Side-chain substitutions in a minibinder against a bacterial globin

The target is a bacterial globin: MNYQIDNLIGEIGGESGIKILVDHFYDVMDVTPEVQTIRRMHPKNLSQSREHLFDFLVFRFGGEQRYLEKRGHPRMRARHMPFPIGKLERDQWLYCMDLALKKMNFDSELEDFIFVFFVEFADKMRNKD

The starting minibinder is: MIKVIKDLIASLKKARRLVQRVYADVVEENAPDELKDEYKGIVKTVTDIINRAEEELKKEEAK

Structure prediction before any mutation:
Amino acid sequence: MNYQIDNLIGEIGGESGIKILVDHFYDVMDVTPEVQTIRRMHPKNLSQSREHLFDFLVFRFGGEQRYLEKRGHPRMRARHMPFPIGKLERDQWLYCMDLALKKMNFDSELEDFIFVFFVEFADKMRNKD
Amino acid sequence: MIKVIKDLIASLKKARRLVQRVYADVVEENAPDELKDEYKGIVKTVTDIINRAEEELKKEEAK
Repeated sequence: MNYQIDNLIGEIGGESGIKILVDHFYDVMDVTPEVQTIRRMHPKNLSQSREHLFDFLVFRFGGEQRYLEKRGHPRMRARHMPFPIGKLERDQWLYCMDLALKKMNFDSELEDFIFVFFVEFADKMRNKD
Repeated sequence: MIKVIKDLIASLKKARRLVQRVYADVVEENAPDELKDEYKGIVKTVTDIINRAEEELKKEEAK
């Protein structure tokens, strides 16, 4: 297996694949009672949340700087942390992403590789224990 | 909440198996120490999350 996270965009189905993944993720969050803690941290309308995560993942999985042409480096942790993010919030976030990845029907090794990236990403967003 | 935690633990264990396999390959290929340390660190992070999730599961089951 030879996946690289900053060159993953082709394996995930391009920008269209990333959009589908992001939409699955937020759809799961929107309808899952067990993740209400993380849901309530988001605005009632999720459209900007979807756009921000989409833009970030295109940048991160493409490995190129062309995203910066739209103005500015995405700073997901520093710019989007008005609230405490602890282990509960991390785990609810990961549950939503895990279900979203399963809906994509990726090969099992690709799915697990992407999930590892999100495990590290979500844990780095924590600012409390 | 029990099902959510159990499902997450199962997925984390599956991902850990992948990372452990990649780590073994990286060691066998004699990759730079930085890369070996990166994958070893990932295994440790996933293991810590699993352990904390298992502790939370025990608390939920005791309620």

All structures here are computed, and every effect on binding is a prediction drawn from them rather than a measurement.

1. I49→T changes a residue in the binder's second helix that rests against target R90. The mutant is far less likely to bind, by the model, than its parent (the best design so far, here the starting one). No reliable bound arrangement emerges. Threonine is shorter and more polar than isoleucine, so it probably offers too little nonpolar surface to the arginine's hydrocarbon stem.

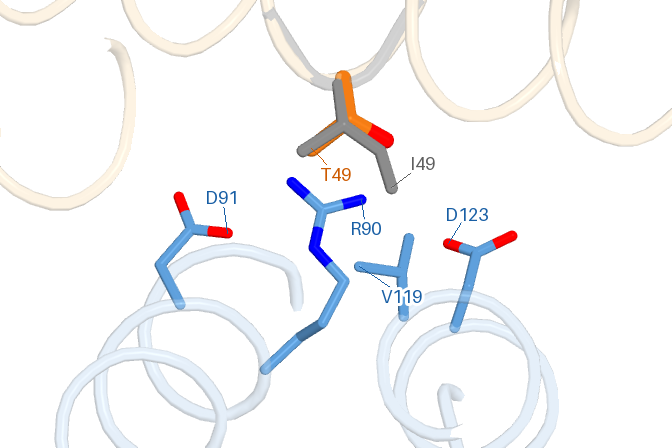
I49→T laid onto the parent's pose, with the old side chain gray, the new one orange and target R90, D91, V119 and D123 blue. Dashes in these pictures mark polar contacts in a single prediction; the text counts only contacts that most of the models share.

2. S11→F + L12→F alters neighbours in the first helix: S11 hydrogen-bonds to target D98 and K102 and touches F115, while L12 lies against target F115 and V119. The predicted effect is strongly negative, and the binder cannot be placed with confidence. Lost hydrogen bonds and crowding by the two rings could both contribute.

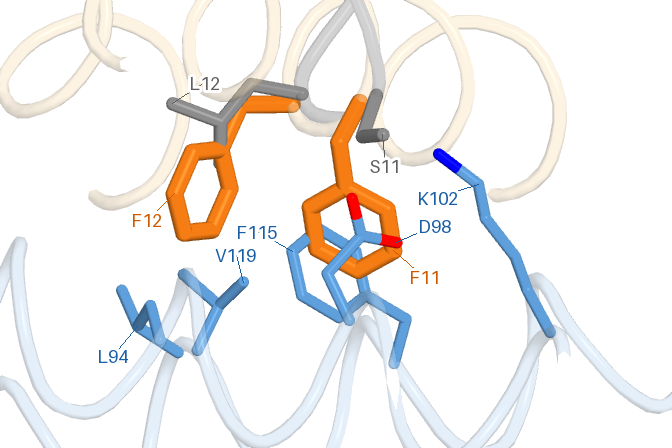
S11→F + L12→F on the parent's pose, with target L94, D98, K102, F115 and V119.

3. S11→Y replaces only the serine that bonds to target D98 and K102. This mutant badly underperforms in silico and gives no dependable complex. Tyrosine keeps a hydroxyl, but at the end of a large ring, probably out of position for the serine's partners.

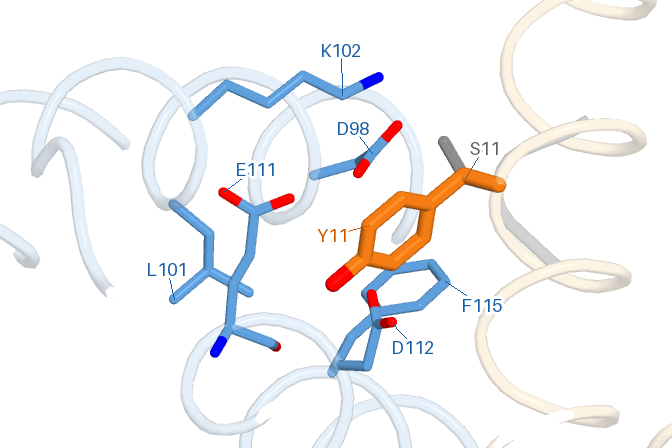
S11→Y on the parent's pose, near target D98, K102 and F115.

4. V19→P changes a first-helix residue that touches target V116. The modelled interface improves greatly, and this mutant becomes the parent. P19 still meets V116, binder A15 gains contact with target D112, and binder S11 loses its contact with target F115. These small shifts do not explain so large a gain. Proline usually disturbs a helix, so it may help by adjusting the backbone, but that is a guess.

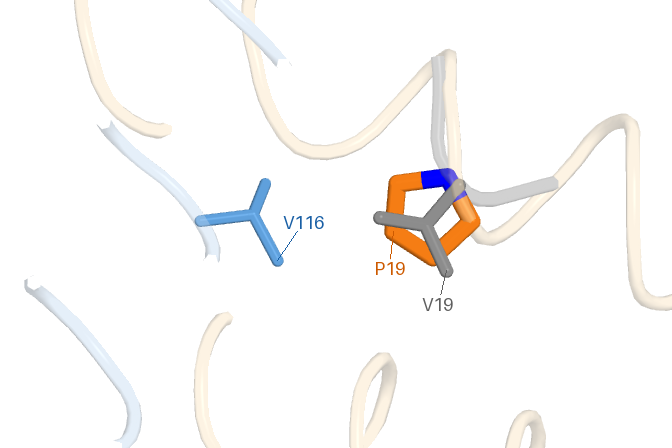
V19→P beside target V116.

5. K14→S + R52→W is made on the new parent, carrying P19. Binder K14 hydrogen-bonds to target S108 and forms a salt bridge with D112; binder R52 touches target K87, close to the positive charges of both K87 and R90. Binding is predicted to be much weaker, with no trustworthy placement. Serine cannot replace the salt bridge, though the bulky tryptophan may share the blame.

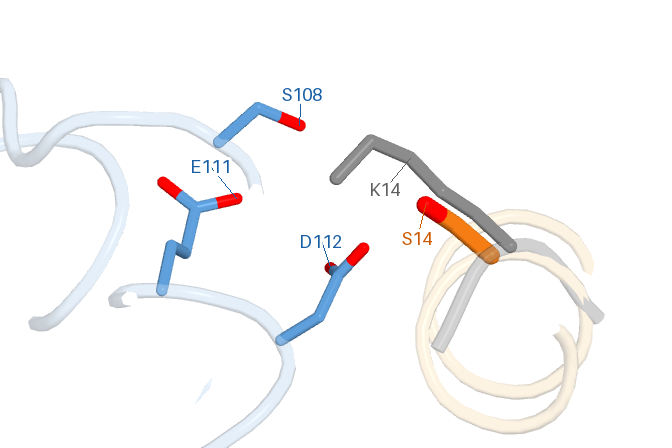
K14→S on the parent's pose, with target S108, E111 and D112.

6. I49→T returns, now alongside P19, with the isoleucine again starting against target R90. The modelled interface deteriorates sharply, leaving no well-defined complex. The same result in two backgrounds suggests that position 49 needs a larger, more hydrophobic side chain than threonine.

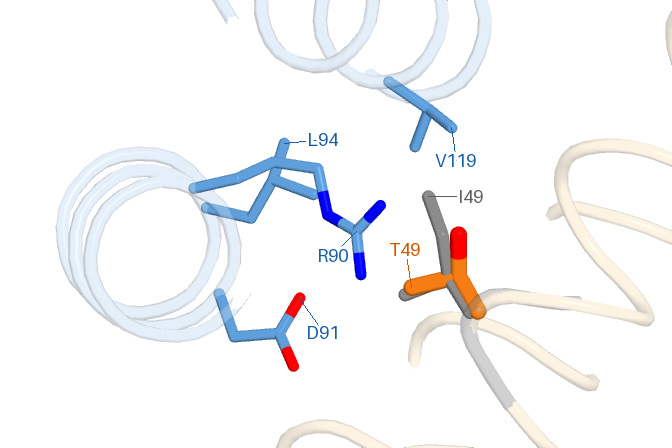
I49→T on the parent's pose, with target R90, D91, L94 and V119.

7. L18→P + I49→Y replaces the binder's contacts with target F113 and R90, respectively. Predicted binding is about unchanged, and the parent stays. Y49 keeps R90, reaches target L94 and hydrogen-bonds to D91, whereas P18 only grazes target D112 and binder P19 loses target V116. Gains in one helix may offset losses in the other, or both substitutions may be nearly neutral.

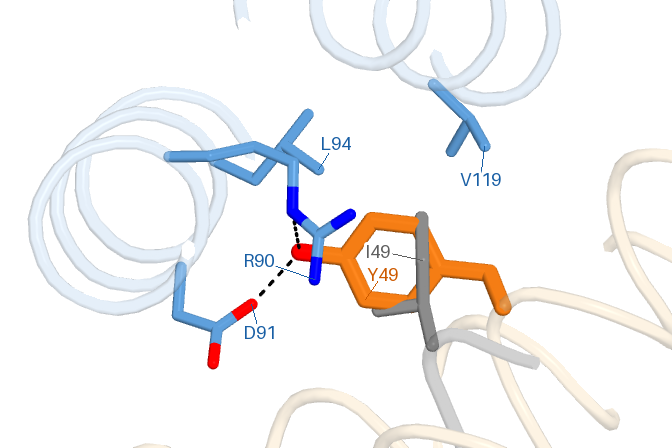
I49→Y among target R90, D91, L94 and V119.

8. L12→H + R52→S changes the leucine on target F115 and the arginine beside target K87 and R90. The mutant underperforms in silico. H12 touches target L94 and F115, binder L8 loses L94, and S52 hardly reaches K87. Since removing the arginine should ease charge repulsion, a polar histidine in a hydrophobic patch is the likelier cause, although neither substitution is tested alone.

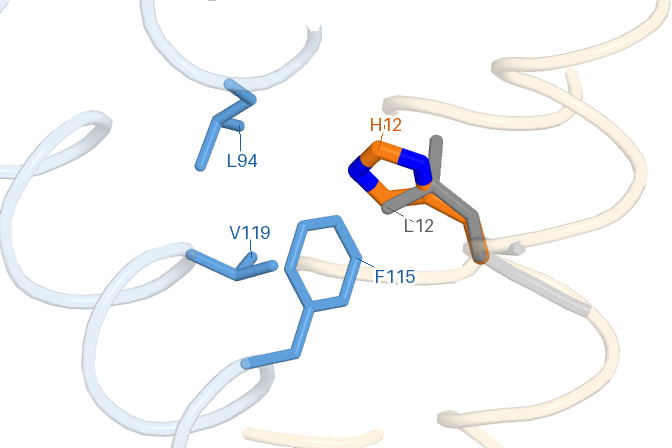
L12→H with target L94, F115 and V119.

9. L8→F + L12→A enlarges the residue lying on target D91 and L94 and shrinks the one on F115. By the model, the mutant is about as likely to bind as the parent, which is retained. F8 spans target L94, Y95, D98 and F115, and both A12 and binder A15 touch F115. The ring plausibly makes up for packing that the alanine gives away.

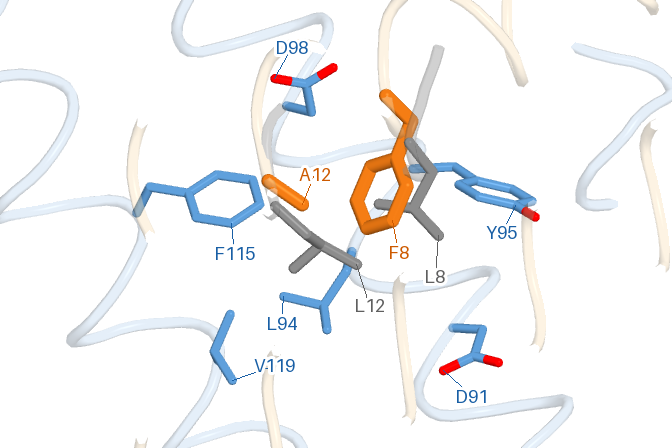
L8→F + L12→A with target D91, L94, Y95, D98, F115 and V119.

10. I49→F puts an aromatic ring in place of the isoleucine on target R90. The predicted effect is neutral, so it is not carried forward. F49 trades R90 for target L94 and V119. Together with the tyrosine and threonine mutants, this suggests that nonpolar bulk matters more here than exact shape.

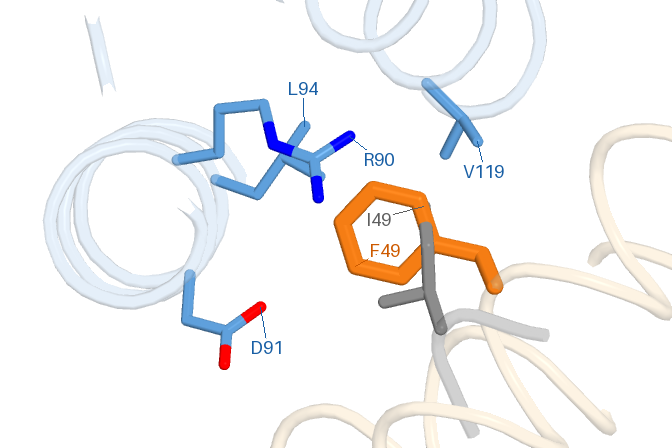
I49→F near target R90, D91, L94 and V119.

11. I49→T + R52→E changes the isoleucine on target R90 and reverses the charge next to target K87 and R90. This mutant is predicted to bind far more weakly, and its position on the target is uncertain. Glutamate ought to suit those basic residues, but I49→T is damaging enough alone to hide any benefit.

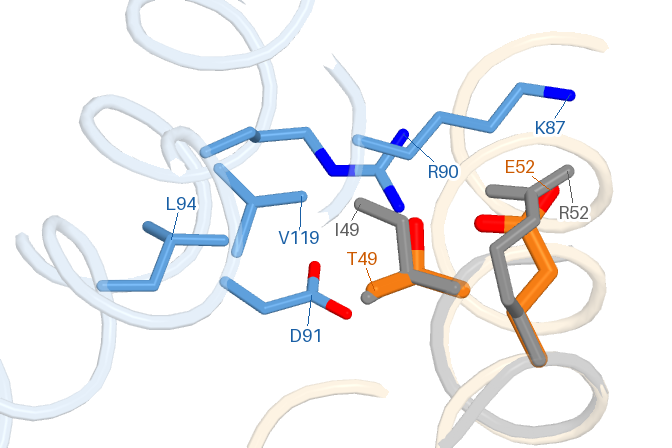
I49→T + R52→E on the parent's pose, with target K87, R90, D91, L94 and V119.

12. S11→N + A53→L changes the serine bonded to target D98 and K102, plus a second-helix alanine with no consistent target contact. The modelled interface deteriorates. Yet N11 keeps both hydrogen bonds and presses against target D98 and F115, while L53 merely brushes target D91. The contacts do not account for the decline, and either substitution could be responsible.

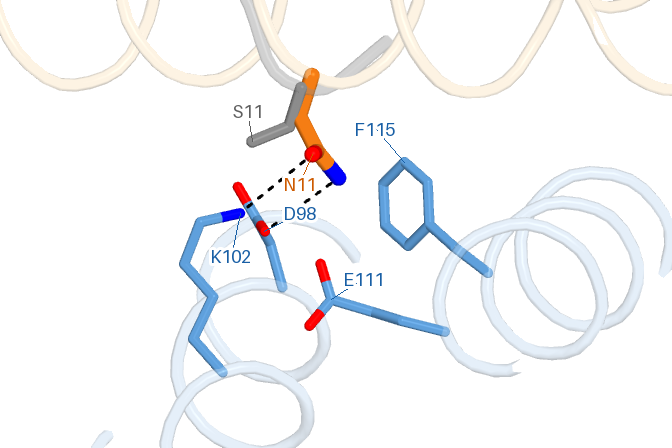
S11→N with target D98, K102, E111 and F115.

13. M1→R + K14→N replaces the binder's first residue, which touches target E34, and the lysine that engages target S108 and D112. The mutant is less likely to bind, by the model. R1 makes only glancing contact with E34, as does N14 with D112. Losing the lysine's salt bridge and hydrogen bond is a plausible cause, though the terminal change may also count.

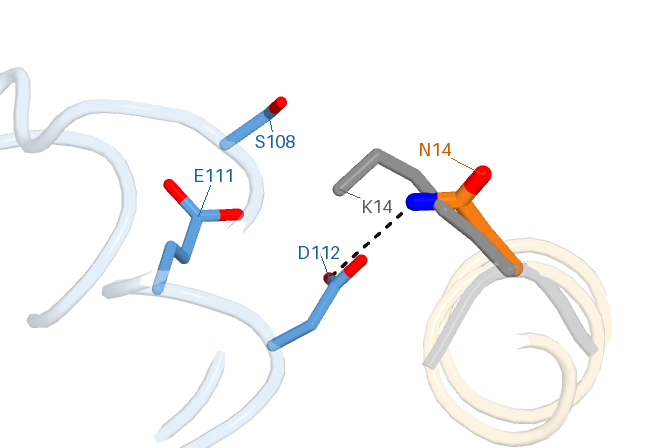
K14→N with target S108, E111 and D112.

14. L12→I swaps the leucine on target F115 for its isomer. The predicted effect is large and negative, with no convincing docked structure. Size and hydrophobicity hardly change, which points to shape: isoleucine branches closer to the backbone and may fit poorly against F115.

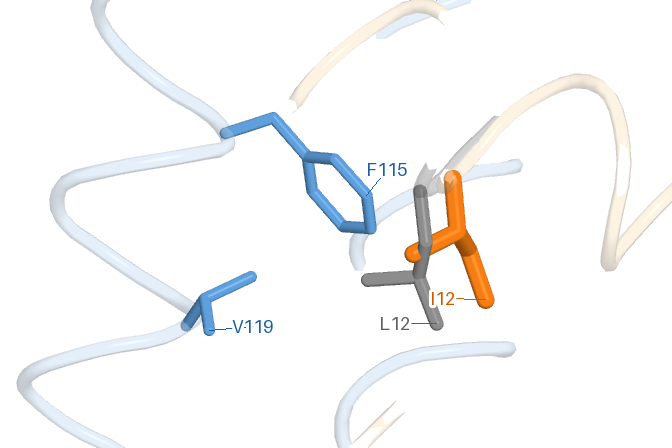
L12→I on the parent's pose, beside target F115 and V119.

15. K14→T + R52→Q removes two positive charges, one paired with target D112 and one near target K87 and R90. In silico the mutant underperforms by a wide margin and finds no reliable binding position. Every mutant lacking K14 fares worse, which implicates its bonds to target D112 and S108, although each carries a second substitution.

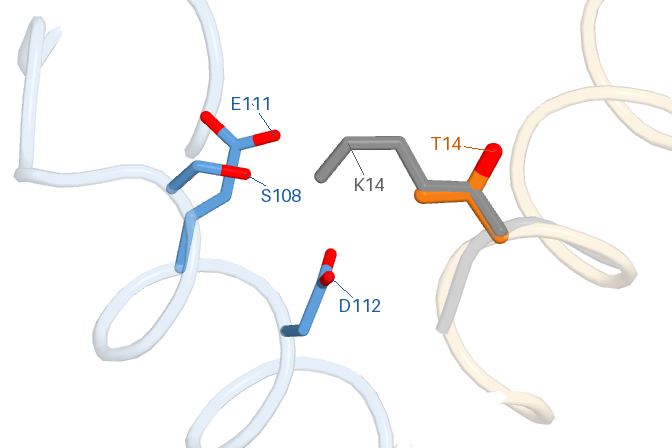
K14→T on the parent's pose, with target S108, E111 and D112.

16. V4→W enlarges a residue early in the first helix that sits against target E34 and Y95. The modelled interface is about as good as before, and the parent is kept. W4 retains both contacts and adds target L88, D91 and Q92, so touching more of the target does not by itself improve predicted binding.

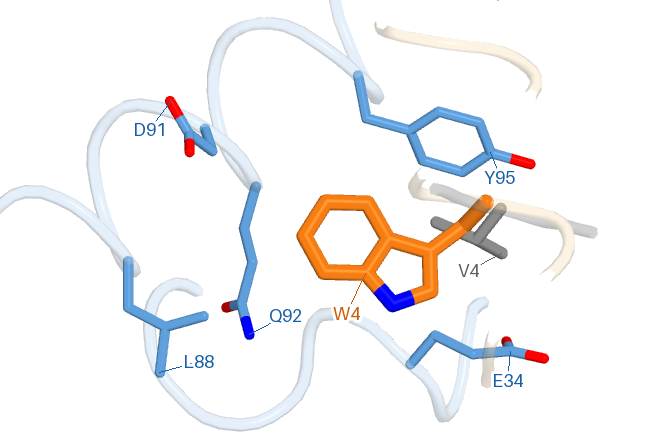
V4→W among target E34, L88, D91, Q92 and Y95.

17. L12→F, this time alone, replaces the leucine on target F115. The mutant is predicted to bind much more weakly. F12 still touches F115, but binder L8 loses target D91 and L94, binder K14 no longer packs against target D112, and binder E38 approaches the like-charged target E120. The ring seems to shift the binder out of its seat.

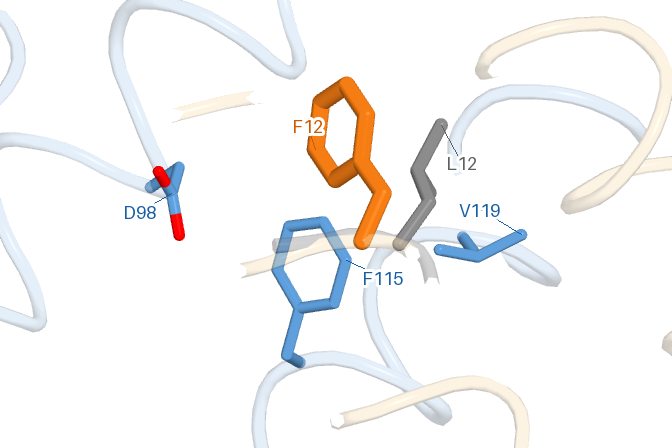
L12→F with target D98, F115 and V119.

18. I5→Y + R52→D changes a first-helix residue with no lasting target contact and the arginine beside target K87 and R90. The mutant outperforms the parent in silico, and both substitutions are kept. D52 forms salt bridges with K87 and R90, and Y5 lies against target D91; binder D7 also gains target Y95, and binder I49 gains target D123. Turning repulsion into attraction is an appealing explanation, but its share cannot be separated from the tyrosine's.

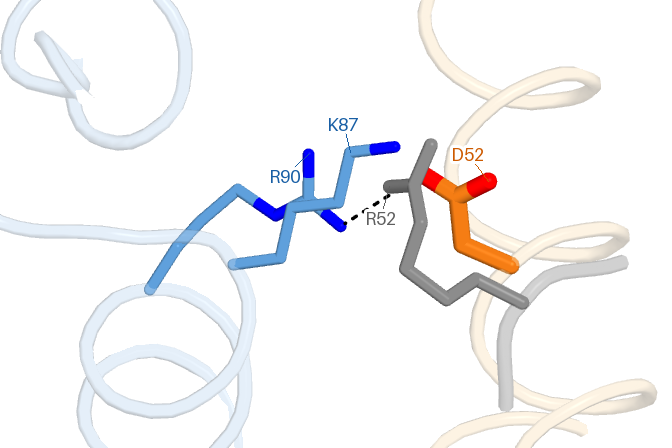
R52→D with target K87 and R90.

The best design overall carries I5→Y + V19→P + R52→D and is predicted to bind far more tightly than the start: MIKVYKDLIASLKKARRLPQRVYADVVEENAPDELKDEYKGIVKTVTDIINDAEEELKKEEAK

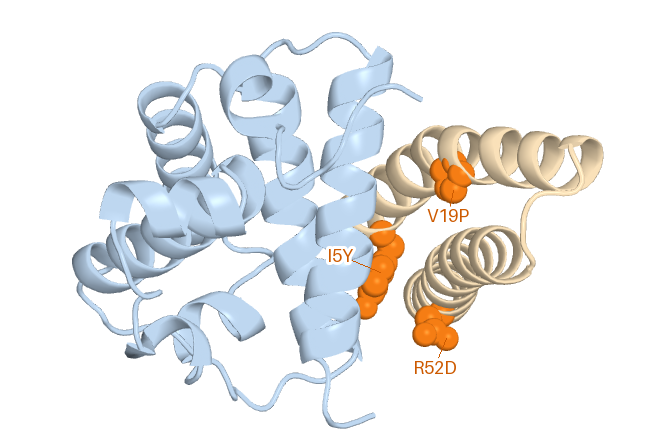
The final complex, with the target pale blue, the binder pale orange and the side chains of I5→Y, V19→P and R52→D as orange spheres.

Against this target, the predictions favor a hydrophobic centre flanked by matched polar contacts. Binder L8 and L12 cover target L94, F115 and V119, with leucine preferred at 12, although alanine is tolerated there alongside F8. Position 49 wants a large, mostly nonpolar side chain near target R90. A small serine at 11 suits target D98 and K102, and lysine at 14 appears important for target S108 and D112. Proline at 19, against target V116, is the only substitution that helps on its own, while aspartate at 52, facing target K87 and R90, is favored together with tyrosine at 5.

The predictions argue against threonine at binder position 49, an aromatic ring at 11, isoleucine or phenylalanine at 12 and, less certainly, histidine at 12 or a short neutral residue at 14. Extra aromatic bulk at 4 or 49 is accepted but brings no predicted gain.